# A helical minibinder on ribosomal protein uL10

The target is large ribosomal subunit protein uL10 from Bacillota.

Target sequence: MPITKEQKQKTVDELKEKLSQANVAILVDYKGLTVEEDAGLRKLCRDAGVEYRVVKNTLLELAAKGTGYEAMVPYLKGPTAIAFGYADPVAPAKVLTNFISTSKKISLKAGILGGSRLMLPPDIEALAKLPSKEVLVARLMGQLNAPVSGLVNVLQGTIRKFVYALDAIKDSKAA

Starting binder: SEAVKRALRRAIREAKKLEAAGGEDRERALDRYIIALIDFYLTLLDHPVSDQDQKEMNEMIDEFAQ

Here is the predicted structure of the unmutated complex.
């Protein structure tokens, strides 16, 4: 039926647009989630500005074709939902990780950062621990009204802080 | 590993673009820089960093400072 094919194409086109706009996309296996738990998760996502949507794997695969999102295709097996973050890349990771800590019925599959970087579940958990975009922006905005030399120093300091965090992360793995 | 140095190089490139950006381009450049920083951080978690890698990364950051 032309209507059925048209509906599938409309869905693929919508998913393509959302993937192009998202800072982060995270796939979850929602198998076994009760109606009440599903409603709770959807509310938590809405409150955090995260778009949570159950998707058909074949349609999402078509939407990902030709983009960096193809890296997530091997994980499109079984019941799949996707959480989109459009503003704060940390928010979907925080919401899902916190929900999983109380519900043992869903699990992370994979995610894509910045439209190309594949994240596996440990990466998503690490992302959830980062400061929010607002905290990072506040640090930079405090320096954006400074002379150009001040902006350069702030950007370099931010990069250097991430390099120095490596030792703390190595120590935490030993625990 | 080369992945960590590539991720740092990308983050420095985005920092330079942010420094040069004005008007509405600045907000988009800020988002790209934040994503590049997160990418670099996650890469540090996933890949070994040798003493040589650390030295090269410090040189890249110092060169950016100039």
């Amino acid at each position: 039926m032309p209507i059925t094919k048209e509906q599938k194409q409309k869905t693929v086109d919508e998913l393509k647009e959302k993937l192009s706009q998202a800072n982060v996309a995270i796939l979850v296996d929602y198998k076994g989630l009760t109606v009440e738990e599903d409603a709770g998760l959807r509310k938590l996502c809405r409150d955090a500005g995260v778009e949570y949507r159950v998707v058909k794997n074949t349609l999402l695969e078509l939407a990902a074709k030709g983009t960096g999102y193809e890296a997530m295709v091997p994980y499109l097996k079984g019941p799949t939902a996707i959480a989109f973050g459009y503003a704060d890349p940390v928010a979907p990771a925080k919401v899902l990780t916190n929900f999983i800590s109380t519900s043992k019925k869903i699990s992370l599959k994979a995610g894509i950062l910045g439209g190309s970087r594949l994240m596996l579940p440990p990466d998503i958990e690490a992302l959830a621990k980062l400061p929010s975009k607002e905290v990072l922006v506040a640090r930079l905005m405090g320096q954006l009204n400074a002379p150009v030399s001040g902006l350069v120093n702030v950007l370099q300091g931010t990069i250097r802080k991430f390099v120095y965090a490596l030792d703390a992360i190595k120590d935490s793995k030993a625990a | 590993s080369e992945a960590v140095k590539r991720a740092l190089r990308r983050a420095i490139r985005e920092a330079k673009k942010l420094e040069a950006a004005g008007g509405e381009d600045r907000e988009r450049a800020l988002d790209r820089y934040i994503i590049a920083l997160i990418d670099f951080y996650l890469t540090l978690l996933d890949h070994p960093v040798s003493d040589q890698d650390q030295k090269e990364m410090n040189e890249m950051i110092d060169e950016f400072a100039q």

The binder has three helices and 66 residues, so higher residue numbers always belong to the target. Helix 2 supplies most contacts: I35 and I38 meet target P89 and L113, while L37, F40, Y41 and L44 gather around target F162. Binder D31 forms a salt bridge with K133, and D39 and D46 both pair with R117. Helices 1 and 3 cover the target helix carrying L155 and I159.

Every structure and binding effect here comes from computation, not experiment. Each variant is built on, and compared with, the baseline: the best design so far.

## Around target R117 and D123

The variant Y33T+D39A+L42F+I61M is predicted to be strongly destabilizing for binding, and no reliable pose emerges. Alanine cannot keep D39's salt bridge to target R117, threonine is unlikely to reach the L155 backbone as Y33 does, and phenylalanine may crowd L42's site. Their separate effects are unknown.

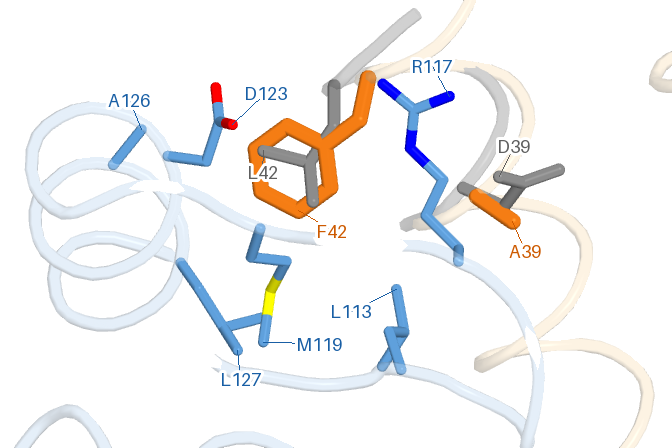
L42F and D39A near target R117, M119 and D123, with old side chains gray, new ones orange and target residues blue. Throughout, dashed lines are the polar contacts of just the one model drawn; only those that persist from model to model count as bonds in the text.

Against the baseline, D46N+F64Y wins on predicted binding and is carried forward. D46 pairs with target R117 but sits near the like-charged D123. Neutral N46 gives up the salt bridge and hydrogen-bonds to D123, plausibly relieving repulsion. On helix 3, Y64 keeps target Q156 and trades L155 for V152, which binder E19 releases. Either swap could supply the gain.

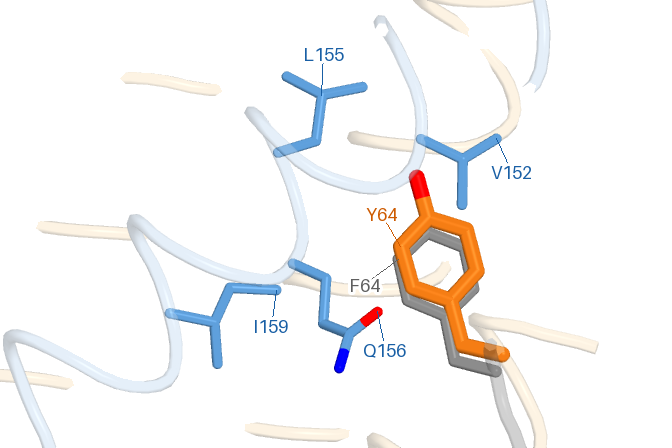
F64Y beside target V152, L155 and Q156.

## The flanks of the interface

E19Y+I34S is predicted to bind more loosely than the baseline. On helix 1, Y19 moves from target L155 to V148 and L151. On helix 2, S34 loses isoleucine's packing against K133 and only grazes V137. That lost nonpolar surface may outweigh the tyrosine's contacts and a new one between binder Y33 and target L140.

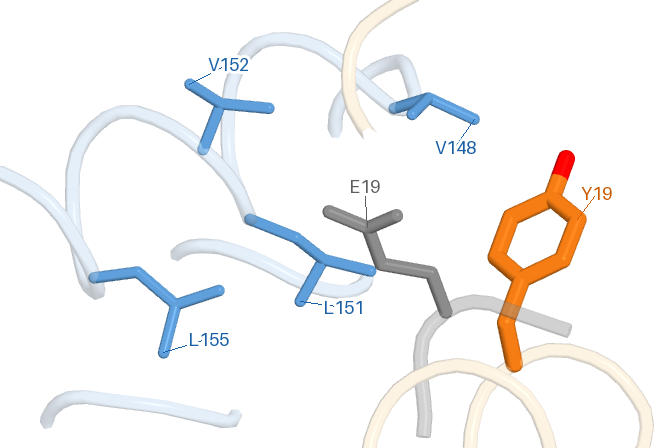
E19Y near target V148, L151 and L155.

The predicted outcome of R26M+L42Q+I61T is a large loss of binding, with no dependable placement. R26 only brushes target L144, but L42 lies against R117, M119 and D123, and I61 against Q156, I159 and R160. Making both packing residues polar is the likelier cause.

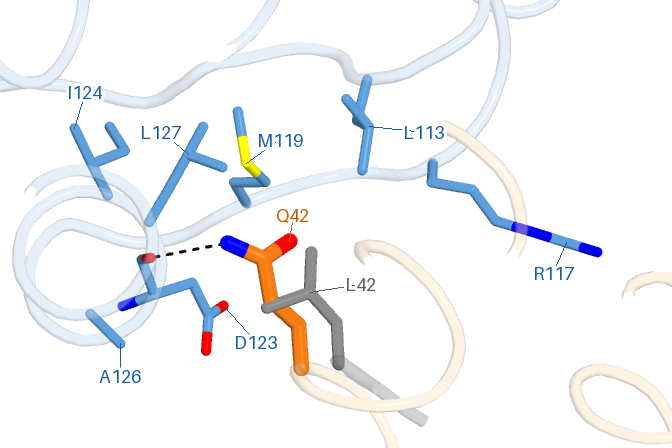
L42Q among target R117, M119 and D123.

## Helix 2 and the hydrophobic center

L37E+I38W+N58Y+I61H is computed to destabilize binding severely, leaving the pose unresolved. L37 normally rests on target T158, I159 and F162, where a carboxylate would be costly to bury. Tryptophan may overfill I38's site among P89, L113, L127 and L130, though the helix 3 swaps could also contribute.

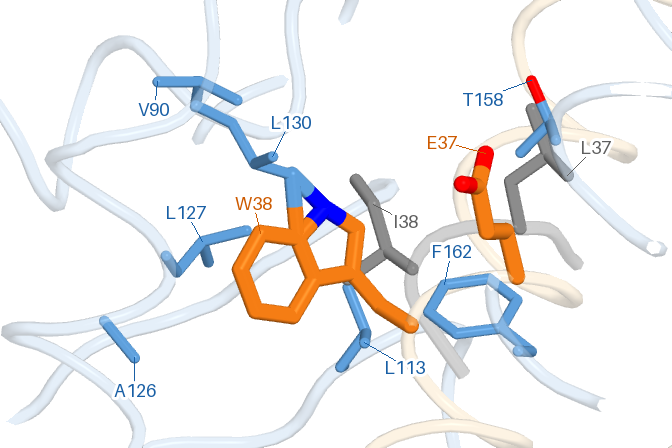
I38W and L37E near target L113, L127 and F162.

F40V+Y41L loses to the baseline on modelled binding. V40 keeps target I159 but drops F162 and V163; L41 keeps L130 but drops A126 and F162. Binder D39 also loses its backbone hydrogen bond with R117. Since both replacements are hydrophobic, the loss suggests that aromatic size or shape matters around F162.

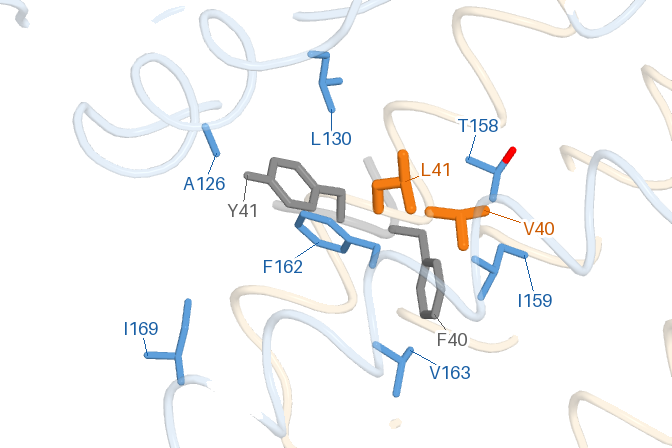
Y41L and F40V near target L130, I159 and F162.

E19V+L42Y+V49R is expected to be far looser than the baseline and cannot be placed with confidence. Position 42 again receives a bulky ring, while a charged residue replaces loop residue V49, which packs against target L166. Either could disturb binding, as could the swap at 19.

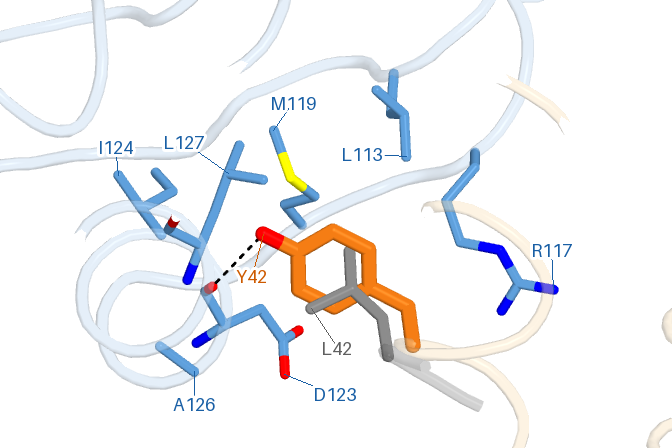
L42Y near target R117, M119 and D123.

R26K+L37T+Y41E+D62R brings a predicted loss of binding. The pose shifts, and none of the new residues holds a stable target contact. L37 and Y41 no longer cover target F162, D62's salt bridge to R160 disappears, and binder I61 leaves I159. Polar groups at the hydrophobic center may drive the displacement.

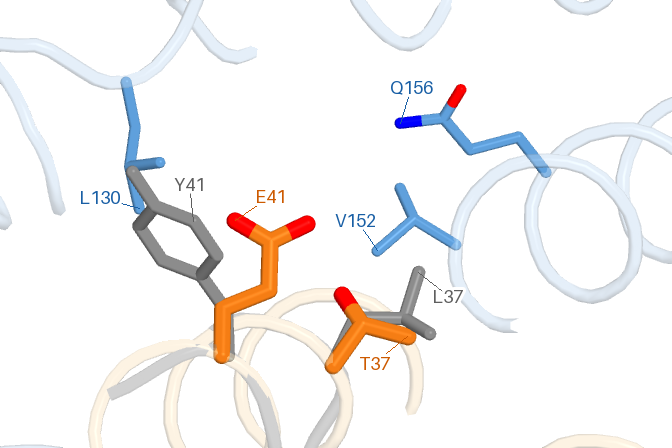
Y41E and L37T, with the old binder overlaid on the new pose, and target L130, V152 and Q156.

E19S+D31R+L37S+Y41M is modelled as highly destabilizing for binding, with no clear bound arrangement. Arginine puts a positive charge where D31 pairs with target K133. Serine and methionine also remove a leucine and an aromatic ring from beside F162, so several explanations compete.

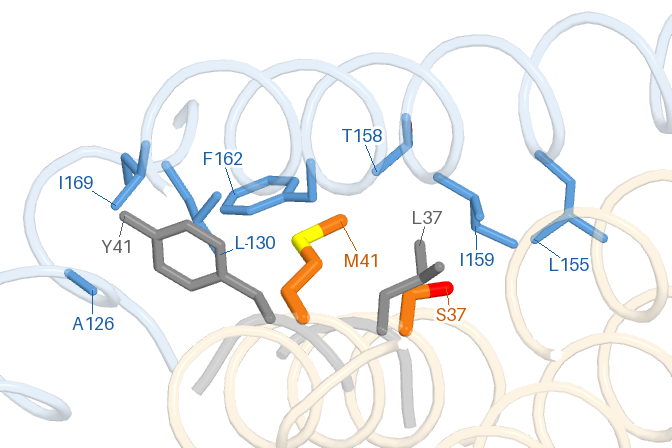
Y41M and L37S near target L130, T158 and F162.

## Along the target helix from L144 to L166

Against the baseline, E19Q+Q54I+I61L wins on computed binding and takes its place. Q19 exchanges target L155 for V148, L151 and V152, a nonpolar patch that may accept an amide more readily than a charge. L61 keeps isoleucine's contacts and adds a backbone hydrogen bond with Q156. Position 54 remains only lightly engaged, while binder L18 and R26 gain contact with L144. No single swap can be credited.

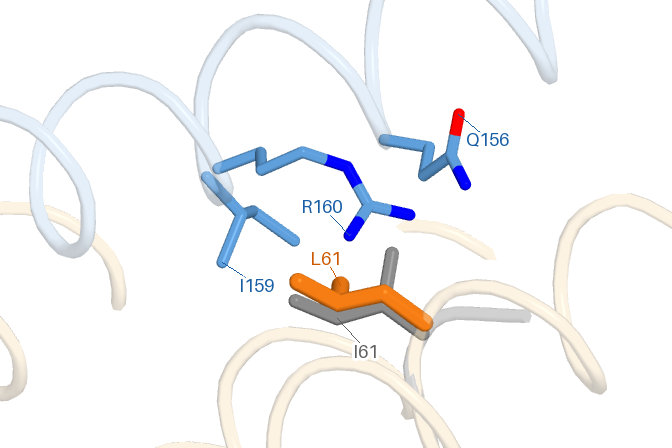
I61L beside target Q156, I159 and R160.

## Side-chain shape and polarity along helix 2

I12M+L37I+I38L is predicted to bind less tightly than the baseline. Position 12 still just skims target I159, but I37 loses T158 and L38 loses L130. Binder L18 and A65 also release L144 and Q156. Leucine and isoleucine are isomers, so branching may matter here as well as size.

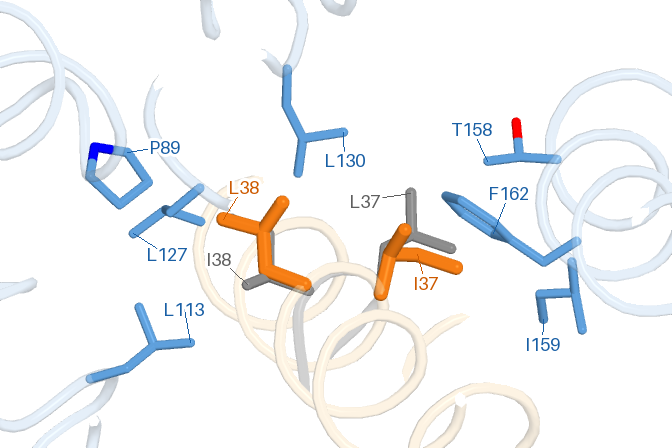
I38L and L37I near target L127, L130 and F162.

The expected outcome of L18D+L37I+D39F+Y64V is a steep loss of binding, and the pose becomes uncertain. Aspartate brings charge to L18's contacts with target L144 and L155, phenylalanine cannot form D39's salt bridge to R117, and valine shortens Y64's reach toward V152 and Q156. Any of these may add to a cost from L37I.

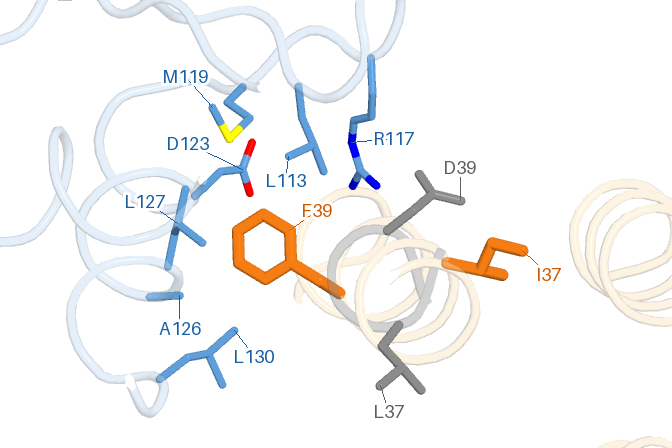
L37I and D39F, with the variant overlaid on the earlier pose, near target R117, L127 and L130.

I12M+I34Q+L42A is predicted to destabilize binding sharply, yielding no trustworthy complex. Glutamine makes I34's contact with target V137 polar, and alanine removes most of L42's packing surface. Larger, smaller and polar replacements at 42 have all accompanied large losses, which suggests a close fit for leucine, although none is tested alone.

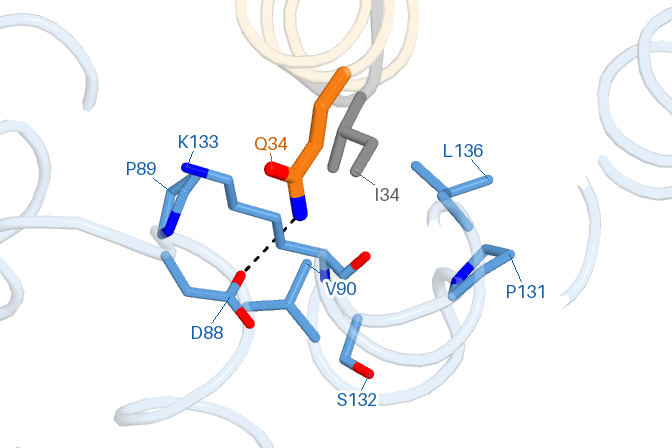
I34Q near target P89, K133 and L136.

## The surface between target L113 and L166

A11V+K17R+L44M+L45F beats the baseline on predicted binding and replaces it. M44 extends from target F162 to V163 and L166. Where L45 only grazes A126, F45 lies against P122, D123, A126 and L166. On helix 1, V11 makes little contact and R17 none that lasts, though neighboring contacts rearrange: Q19 leaves V152 and hydrogen-bonds to the A146 backbone. Fuller packing at 44 and 45 is the most plausible source of the gain.

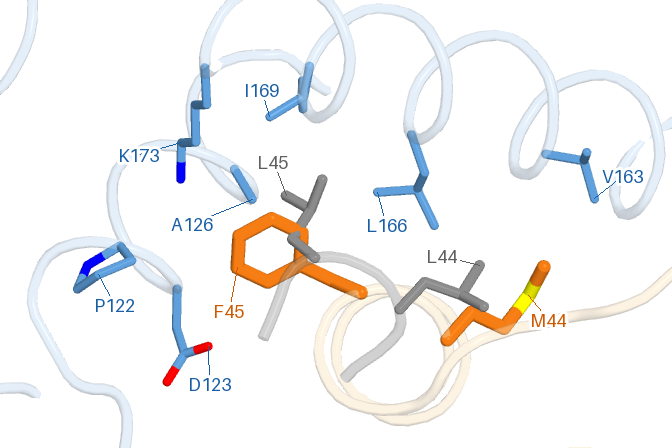
L44M and L45F near target P122, A126 and L166.

L37K+I38F+L61V is expected to be much looser than the baseline, with no convincing pose. Lysine introduces charge where L37 meets target T158 and F162, and phenylalanine may be too bulky for I38's site by P89, L113 and L127. Valine also shortens position 61 beside L155 and Q156.

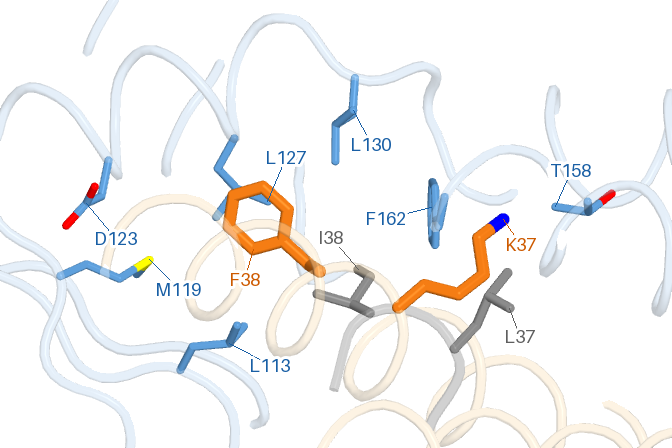
I38F and L37K near target L113, L127 and F162.

## What the target asks of a binder

The best design carries A11V+K17R+E19Q+L44M+L45F+D46N+Q54I+I61L+F64Y and is predicted to bind far better than the start, with a confidently modelled interface.

Final binder: SEAVKRALRRVIREAKRLQAAGGEDRERALDRYIIALIDFYLTMFNHPVSDQDIKEMNEMLDEYAQ

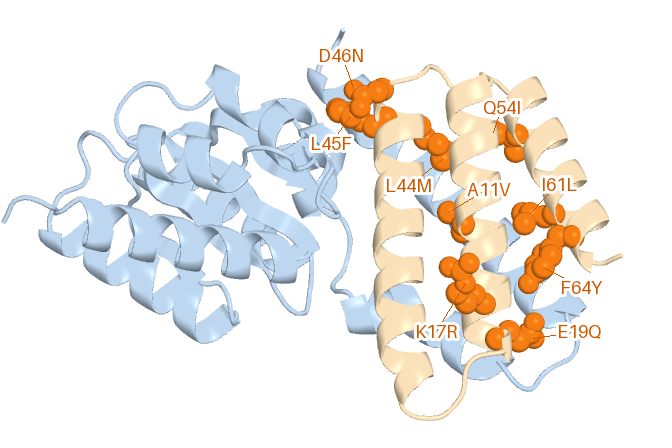
The final complex, with the target pale blue, the binder pale orange and changed side chains as orange spheres.

Because the swaps come in groups, preferences at single positions remain inferences. The predictions favor a hydrophobic helix 2 that keeps I34, L37, I38 and L42, with aromatic F40 and Y41 against target F162. Larger nonpolar residues, M44 and F45, extend that surface toward L166 and P122. Around it, they favor acidic D31 and D39 facing target K133 and R117, and neutral N46 beside D123. On the flanking helices, Q19, L61 and Y64 suit the target stretch from L144 to Q156.

The predictions disfavor charge or polarity at binder positions 34 and 37, bulky rings at 38 and 42, and loss of the aromatic pair at 40 and 41. Even exchanging leucine and isoleucine at 37 and 38 appears costly.